# Substitutions in a nanobody against a Streptomyces crystallin domain protein

The target was the Streptomyces killer toxin-like beta/gamma crystallin domain-containing protein.

Target sequence, possibly a single domain: MKLNRYLSTVGTAAVLLTGMGSAPAQAQDYGFGCINPGGAAIYTVCEMGIHLGGGESVEVDLHESGGYPVHVCVEPAGGGWDLGCAWMVPGSRAKVATNTTGYTRSVQLIVDTNALVDVRVAGVYRKVA

Starting nanobody sequence: EVQLVESGGGLVQPGGSLRLSCTASGMTSDNPIWGWYRQAPGNQRELAATINPLDTTDYADSVKGRFTISRDKNTVYLQMNSLKPEDTAVYYCHLLLFLPSGGRTEYWGQGTQVTVSS

Co-folded model of the target and the binder:
């Protein structure tokens, strides 16, 4: 058993500190998942409570959507004008929206499909400068 | 205001073909989802075919292989081949439009009758 040698290694803490302290301003990935109902003109909120700083953008990697393209939008919490939208296919990456204001906004991630069946939508988003 | 104008319905014999068209006037968005719904007497309206801005289509099982949805600019089409009496229905053009204002608005045509009978 070599567990105490690996656990006593400052390498794990140093890797975390290196990743947090010395890395360029790299975005953290946040997972999202939702089910978009088929055949309905109803959008699905897949992630809420995104605090998007002034000048920041939301970048999305779409991992799953049942083989269907999805329309992905970022809009203010509680609705209103979209900050941006993109049609995405599974495996794609897109910068969906940018907060062009000088202040932090609370936003949410929403999706639509044209599928006749329920679609499981999943991926990651990140905030980028 | 967006308005949908449908055409192409009519009476046809089993095995025949029809092509429906639907043109949207006043449309200012380029990211619509188009659909064709149909409603037979005594039934609920059902979604038969859809197409998105990427030209990805989906179909109800009852029409796969016989119907083809397509679009060109502000017009959507439904090519209906190998028609059967059970395809008799009022066909409705449907448009789901994503507005720059962040909203979603759906529009419906008035419907066009398709009758398949001997």
């Amino acid at each position: 058993m070599k567990l105490n040698r690996y656990l006593s290694t400052v390498g794990t803490a140093a890797v975390l500190l290196t990743g947090m302290g010395s890395a360029p301003a790299q975005a953290q990935d946040y997972g999202f998942g939702c089910i978009n109902p088929g055949g309905a003109a109803i959008y699905t909120v897949c992630e809420m409570g995104i605090h998007l700083g002034g000048g920041e953008s939301v970048e999305v990697d779409l991992h799953e959507s049942g083989g269907y393209p999805v329309h992905v939008c970022v809009e203010p919490a509680g609705g209103g004008w979209d900050l941006g939208c993109a049609w995405m296919v599974p495996g794609s990456r897109a910068k969906v929206a940018t907060n062009t204001t000088g202040y932090t906004r609370s936003v949410q991630l929403i999706v639509d499909t044209n599928a006749l069946v329920d679609v499981r939508v999943a991926g990651v988003y990140r905030k980028v400068a | 205001e967006v308005q949908l104008v449908e055409s192409g319905g009519g009476l046809v014999q089993p095995g025949g073909s029809l092509r429906l068209s639907c043109t949207a006037s006043g449309m200012t968005s380029d990211n619509p989802i188009w659909g064709w719904y149909r409603q037979a007497p005594g039934n609920q309206r059902e979604l038969a075919a859809t197409i998105n801005p990427l030209d990805t289509t989906d179909y109800a099982d009852s029409v796969k292989g016989r119907f083809t949805i397509s679009r060109d600019k502000n017009t959507v089409y439904l090519q209906m081949n190998s028609l059967k009496p059970e395809d008799t229905a009022v066909y409705y053009c449907h448009l789901l439009l994503f507005l720059p204002s962040g909203g979603r608005t759906e529009y419906w045509g008035q419907g066009t009758q398709v009758t398949v009978s001997s």

All structures and binding changes described here were predicted by computation, and none was measured.

## CDR2 and the CDR3 contact with target Trp81

The first variant combined Leu54Ile and Ser101Lys. The binder's Leu54, in CDR2, rested against target Pro69 and Trp87, and its Ser101, in CDR3, against target Trp81. Compared with the starting design, the variant showed a predicted loss of affinity. Both new residues kept those contacts, and Lys101 added a backbone hydrogen bond to Trp81. However, binder Asp58 lost its hydrogen bond to target Tyr68, and binder Arg104 its packing against target Asp112, which may have outweighed the addition.

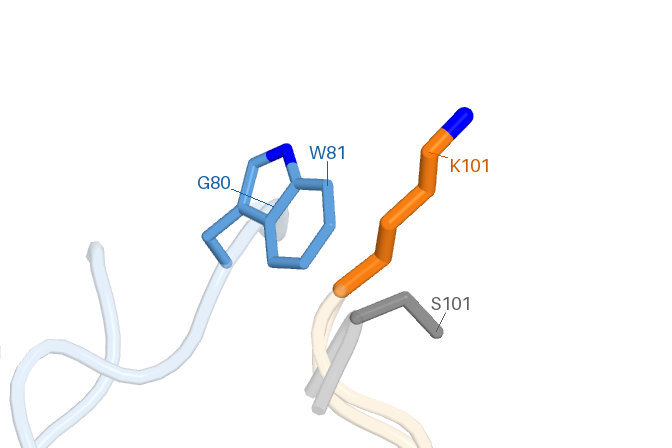
Ser101Lys is shown near target Gly80 and Trp81, with the old side chain gray, the new one orange and target residues blue. Throughout, dashed lines are the polar contacts of just the one model drawn; the description keeps to bonds found in a majority of the models.

Tyr59Pro replaced a CDR2 residue that only grazed target Leu116. It was predicted to weaken the interaction. Proline grazed the same leucine, while binder Arg104 lost its packing against target Asp112. Proline restricts the backbone and lacks an amide hydrogen, so it may have distorted this stretch of CDR2.

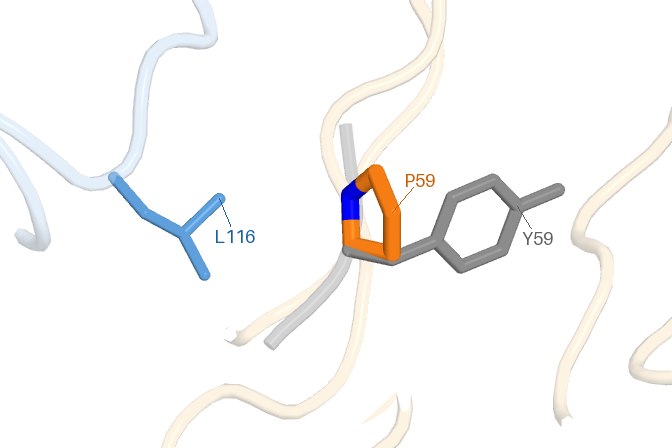
Tyr59Pro is shown beside target Leu116.

Pro53Phe and Thr56Ser came together in CDR2. Binder Pro53 lay against target Trp87, while Thr56 touched target Pro69 and hydrogen-bonded through its backbone to target Asn114. The computed change in binding was a large decrease. The variant could not be placed reliably, leaving its contacts unknown. A phenyl ring may have been too bulky beside Trp87, though losing the threonine methyl could also have mattered.

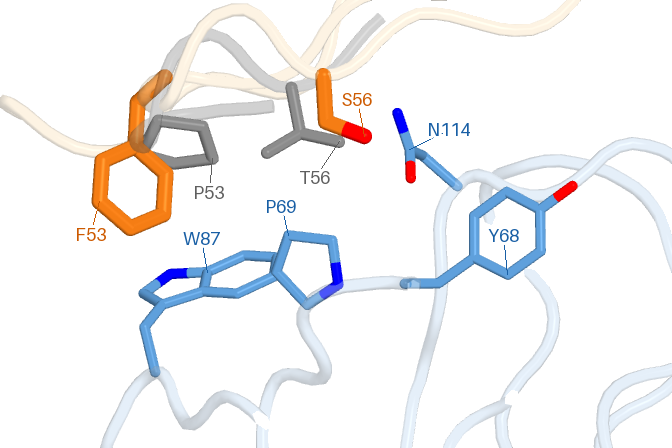
Thr56Ser and Pro53Phe are shown with target Tyr68, Pro69, Trp87 and Asn114.

Asp58Lys reversed a charge in CDR2. The aspartate nestled against target Tyr68 and Leu116, hydrogen-bonding to the tyrosine and to the leucine's backbone. As modeled, the substitution appeared to impair binding severely, and no dependable bound structure emerged. A short carboxylate accepts hydrogen bonds close to its own backbone, a role that the long, positive lysine probably could not fill.

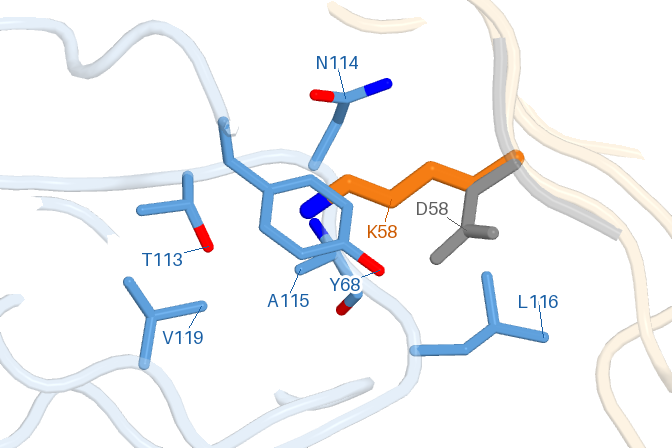
Asp58Lys is laid onto the earlier design's pose, with target Tyr68, Thr113, Asn114, Ala115, Leu116 and Val119.

Gly102Ala and Thr105Val altered CDR3, where Gly102 skimmed target Glu75, Gly80, Trp81 and Asp82, and Thr105 had no lasting contact. Predicted affinity increased, and this variant replaced the starting design as the running best. Ala102 merely brushed Gly80, Val105 found no steady partner, and binder Thr50 lost its contact with target Leu116. The contacts did not explain the gain.

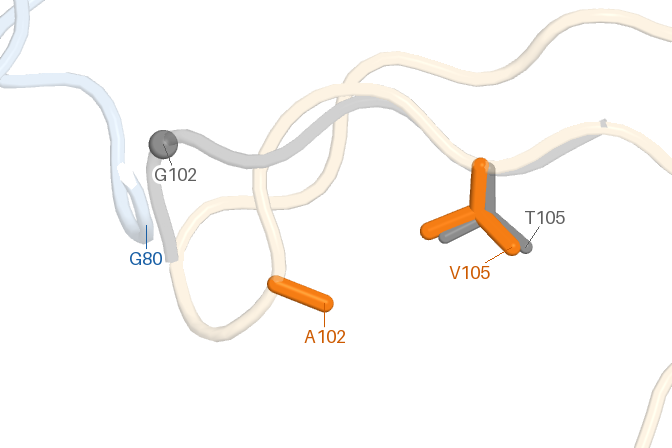
Gly102Ala and Thr105Val are shown with target Gly80, the old binder laid onto the new pose.

Ile51Asn changed a CDR2 residue in marginal contact with target Asn114. When it was introduced into the running best, predicted binding weakened. The contact remained marginal, so the cause may have been internal: this isoleucine usually faces a nanobody's hydrophobic core, where a polar amide fits poorly.

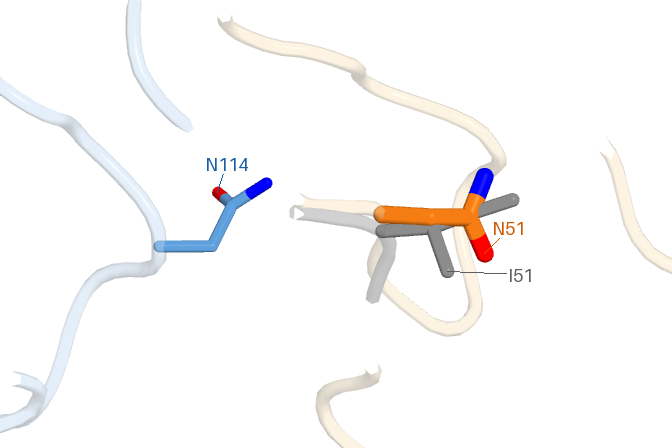
Ile51Asn is shown near target Asn114.

## Around target Asp112 and Asn114

Leu96Tyr was paired with Ala102Gly, a return to the original glycine. In CDR3, Leu96 had only brushed target Ala40 and Ala41, and Ala102 target Gly80. Compared with the running best, this binder showed a predicted gain in affinity, and both substitutions were carried forward. Tyr96 settled against Ala41 and hydrogen-bonded to target Asp112, Gly102 formed a backbone-to-backbone hydrogen bond with target Asp82, and binder Thr50 regained target Leu116. Tyrosine's reach and glycine's flexibility could each have helped, but their effects were not separated.

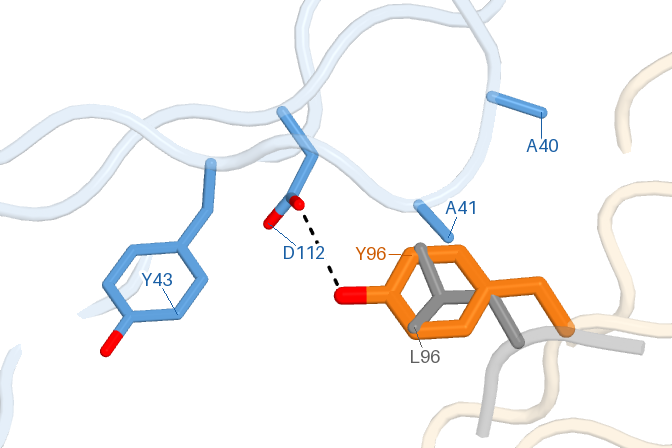
Leu96Tyr is shown with target Ala40, Ala41, Tyr43 and Asp112.

Tyr96Ile and Gly103Met replaced that tyrosine, the partner of target Ala41 and Asp112, and a glycine that skimmed target Trp81. Together they were predicted to leave the interaction about the same, and neither was kept. Ile96 retained Ala41 but lacked the hydrogen bond, while Met103 leaned on Trp81. Binder Asp58 also lost hold of target Tyr68, and binder Phe98 of target Asp112. The methionine's packing may have offset these losses.

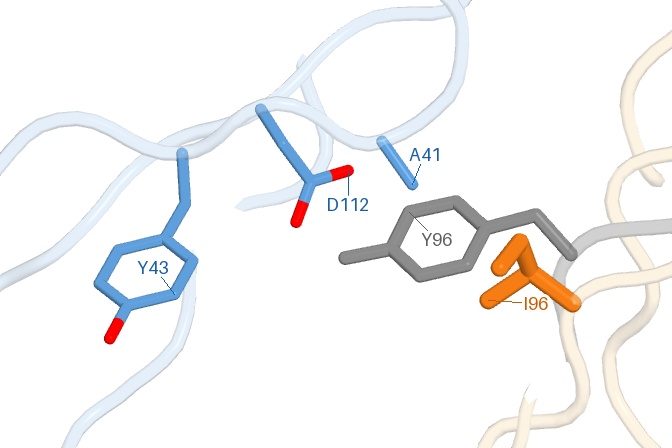
Tyr96Ile is shown with target Ala41, Tyr43 and Asp112.

Asn52Thr and Leu54Val changed CDR2 residues that both lay against target Trp87. Asn52 also touched and hydrogen-bonded to target Asn114, and Leu54 touched target Pro69. Computed binding fell sharply, with no trustworthy placement on the target. Both replacements are shorter and branch nearer the backbone, so they may have failed to reach those partners.

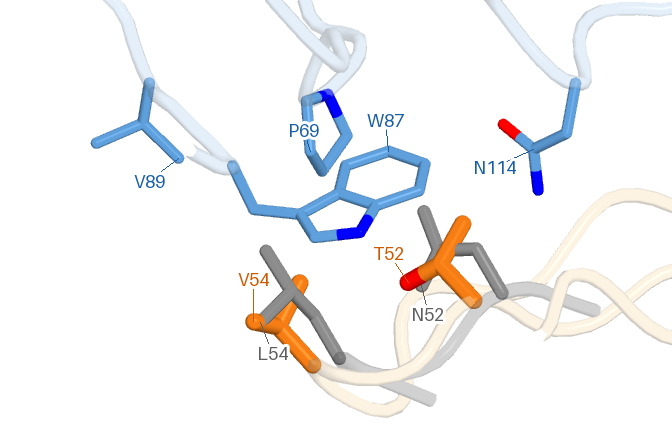
Asn52Thr and Leu54Val are shown with target Pro69, Trp87, Val89 and Asn114.

Asp58Glu came with Gly103Arg. Binder Asp58 by now touched target Ala115 as well as bonding to Tyr68 and Leu116, while Gly103 grazed target Trp81. In the model, the pair appeared to impair binding greatly, and the bound arrangement was uncertain. Glutamate preserves the charge, so its extra length was a possible cause, as was the bulky arginine.

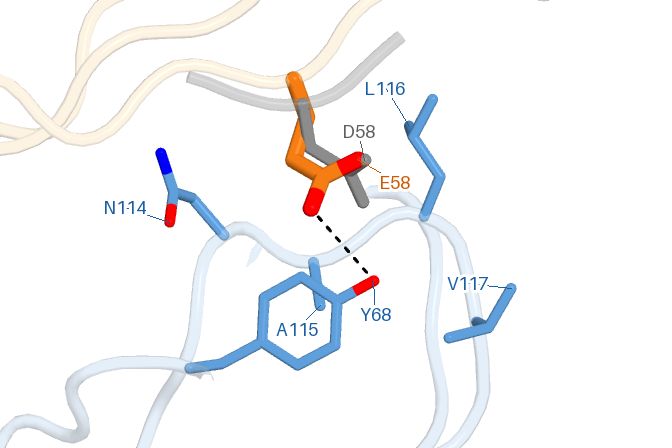
Asp58Glu is shown with target Tyr68, Asn114, Ala115, Leu116 and Val117.

Thr56Ser and Tyr96Asn altered the threonine that met target Pro69 and Asn114 and the tyrosine that met target Ala41 and Asp112. Predicted affinity dropped far below that of the running best. Ser56 preserved the threonine's contacts, whereas Asn96 kept Ala41 but lost the hydrogen bond to Asp112. The Ile96 variant had lacked that bond without a net penalty, so reduced nonpolar surface at either position may have contributed here.

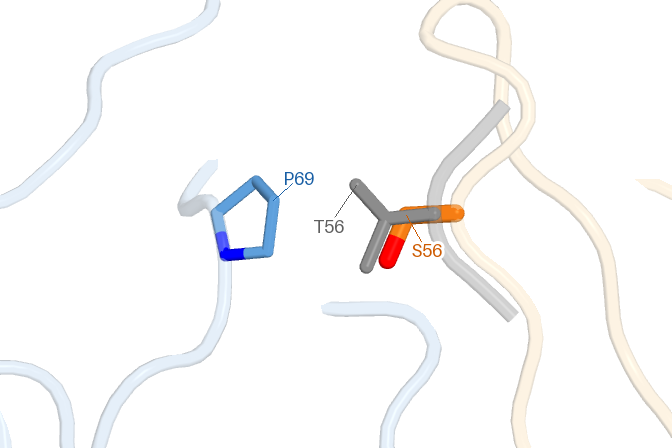
Thr56Ser is shown beside target Pro69.

## CDR1 and the surface around target Trp87 and Tyr68

Ile33Leu was combined with Asp58Thr. Binder Ile33, in CDR1, sat against target Trp87 and Asn114, and Asp58 against target Tyr68, Ala115 and Leu116. With both substitutions in the running best, predicted binding was greatly weakened, and no reliable complex resulted. Either the altered branching of leucine or the missing carboxylate could have spoiled the fit.

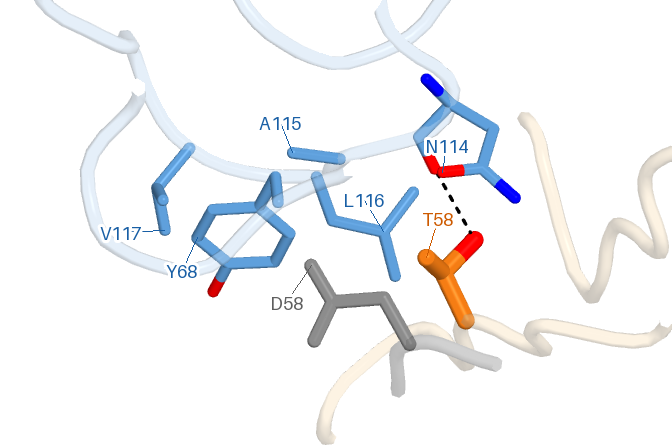
Asp58Thr is shown with target Tyr68, Asn114, Ala115, Leu116 and Val117.

Pro32Ala changed a CDR1 residue with no persistent target contact. The binder carrying it showed a predicted gain in affinity and became the running best. Ala32 made no steady contact either, so the effect was presumably indirect. Removing the proline ring may have let its binder neighbors, Asn31 and Ile33, sit more comfortably against target Trp87.

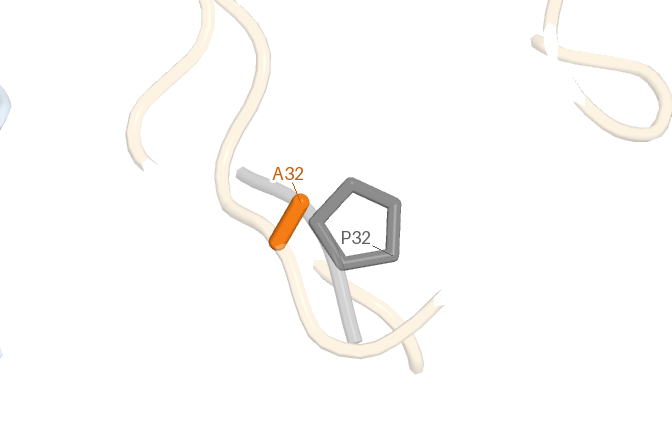
Pro32Ala is shown with no target residue close enough to draw.

Thr50Asn accompanied Asp58Leu. Binder Thr50 hydrogen-bonded to the backbone and side chain of target Asn114 and touched target Leu116, while Asp58 bonded to target Tyr68 and Leu116. The pair was predicted to weaken the interaction severely, and its contacts could not be assigned. Leucine resembles aspartate in shape, but its side chain cannot hydrogen-bond, and asparagine may also have misplaced the bonds to Asn114.

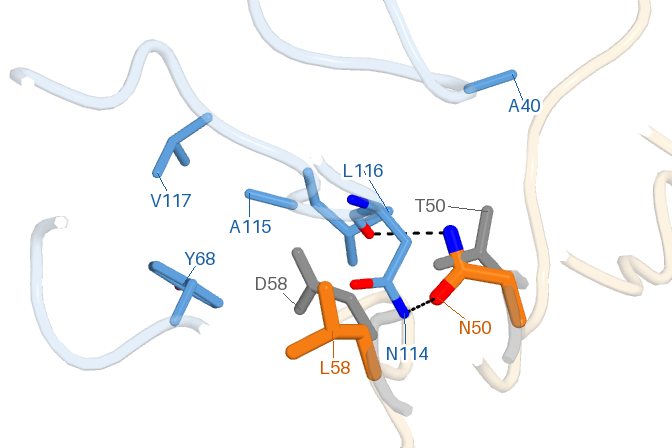
Asp58Leu and Thr50Asn are shown with target Ala40, Tyr68, Asn114, Ala115, Leu116 and Val117.

Asp58Glu was next paired with Tyr59Phe, changing the same aspartate and the tyrosine that grazed target Leu116. The computed result was a large decrease in binding. Phe59 still grazed Leu116, and Glu58 still touched target Tyr68, Ala115 and Leu116, but without the aspartate's hydrogen bonds. Binder Thr50 also lost its bonds to target Asn114, and framework Leu47 its contact with target Gly39. This suggested that an extra methylene could displace the surrounding network even with charge conserved.

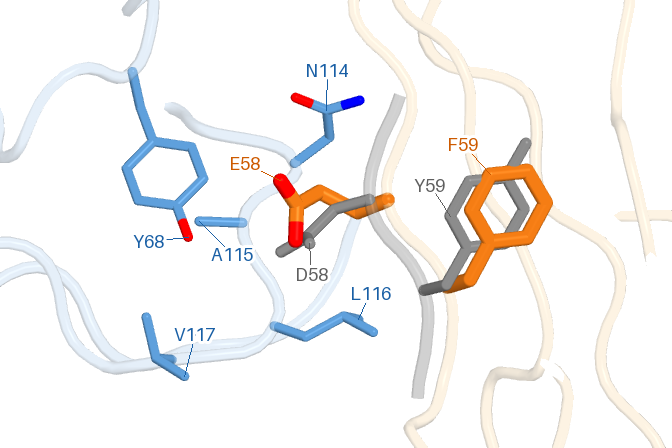
Asp58Glu and Tyr59Phe are shown with target Tyr68, Asn114, Ala115, Leu116 and Val117.

## Side chains across CDR2 and CDR3

Pro53Ala and Tyr96Leu replaced the proline lying on target Trp87 and the tyrosine spanning target Ala41 and Asp112. As modeled, they appeared to impair binding. Ala53 still met Trp87, but Leu96 only skimmed target Ala40, Ala41 and Asp112, and binder Asp58 slipped from target Ala115. Losing the tyrosine's contacts was a plausible cause, though proline's rigidity may also have counted.

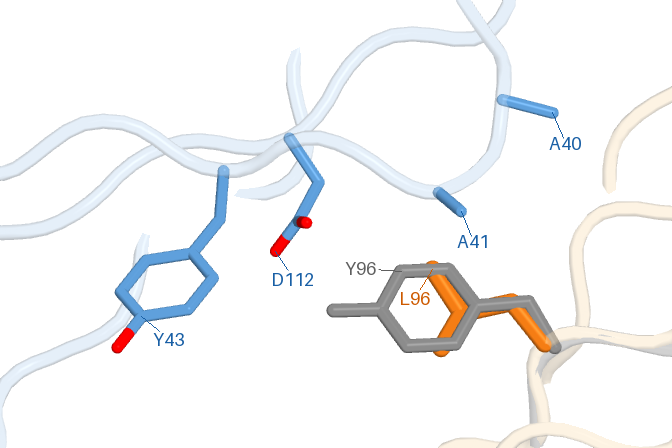
Tyr96Leu is shown with target Ala40, Ala41, Tyr43 and Asp112.

Asp58Arg, made alone, replaced the aspartate bonded to target Tyr68 and Leu116. Predicted affinity fell steeply relative to the running best, with no convincing bound structure. Like the other replacements here, arginine probably could not reproduce the hydrogen-bond geometry of a short carboxylate.

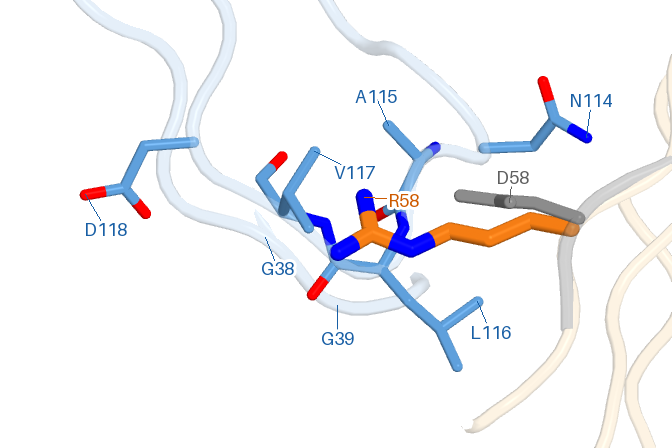
Asp58Arg is laid onto the earlier design's pose, with target Gly38, Gly39 and Asn114 through Asp118.

Pro53Leu and Gly102Ile enlarged the proline against target Trp87 and the glycine bonded to the backbone of target Asp82. When they were introduced, predicted binding was greatly weakened, and the binder's position was unresolved. Leucine may have crowded Trp87, or the branched isoleucine may have strained CDR3.

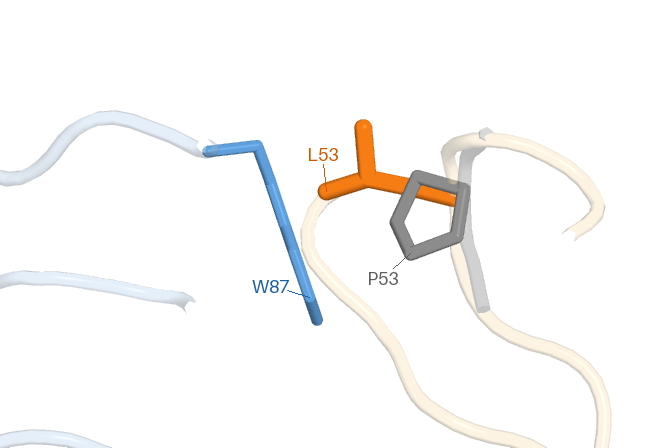
Pro53Leu is laid onto the earlier design's pose beside target Trp87.

## The whole interface

The best design overall carried Pro32Ala, Leu96Tyr and Thr105Val. It was predicted to bind far better than the start, with a confidently modeled interface.

Its sequence: EVQLVESGGGLVQPGGSLRLSCTASGMTSDNAIWGWYRQAPGNQRELAATINPLDTTDYADSVKGRFTISRDKNTVYLQMNSLKPEDTAVYYCHLYLFLPSGGRVEYWGQGTQVTVSS

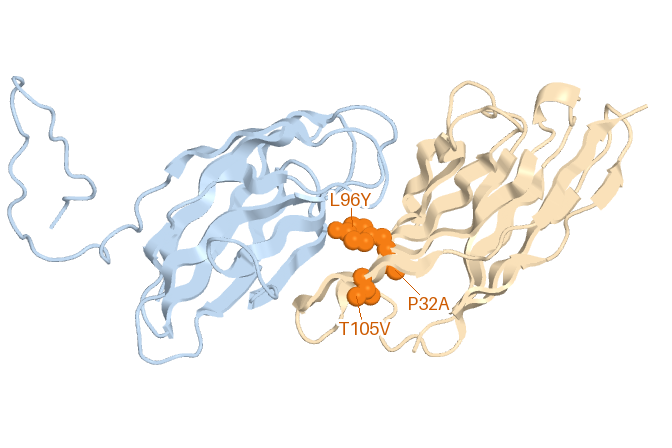
The final complex is shown with the target pale blue, the binder pale orange and side chains that differ from the start as orange spheres.

The predictions favored keeping CDR2 intact. Its short polar residues supplied hydrogen bonds: Asp58 to target Tyr68 and the Leu116 backbone, and Thr50 and Asn52 to target Asn114. Binder Ile33, Pro53, Leu54 and Thr56 supplied compact nonpolar surface over target Trp87 and Pro69. The evidence was firmest for Asp58, since the others were changed only in pairs.

In CDR3, the predictions favored tyrosine at position 96, reaching target Ala41 and Asp112, and a small residue at 102. Outside the direct contacts, they favored alanine over proline at binder position 32, while Val105 was never assessed alone. Binder Asn31, Leu47, Phe98 and Arg104 also lined the interface, the last forming salt bridges with target Asp82 and Asp112, but none was varied. The changes to avoid, by these predictions, were replacing Asp58 even with glutamate, placing proline at 59 or asparagine at 51, and probably adding bulk at 53.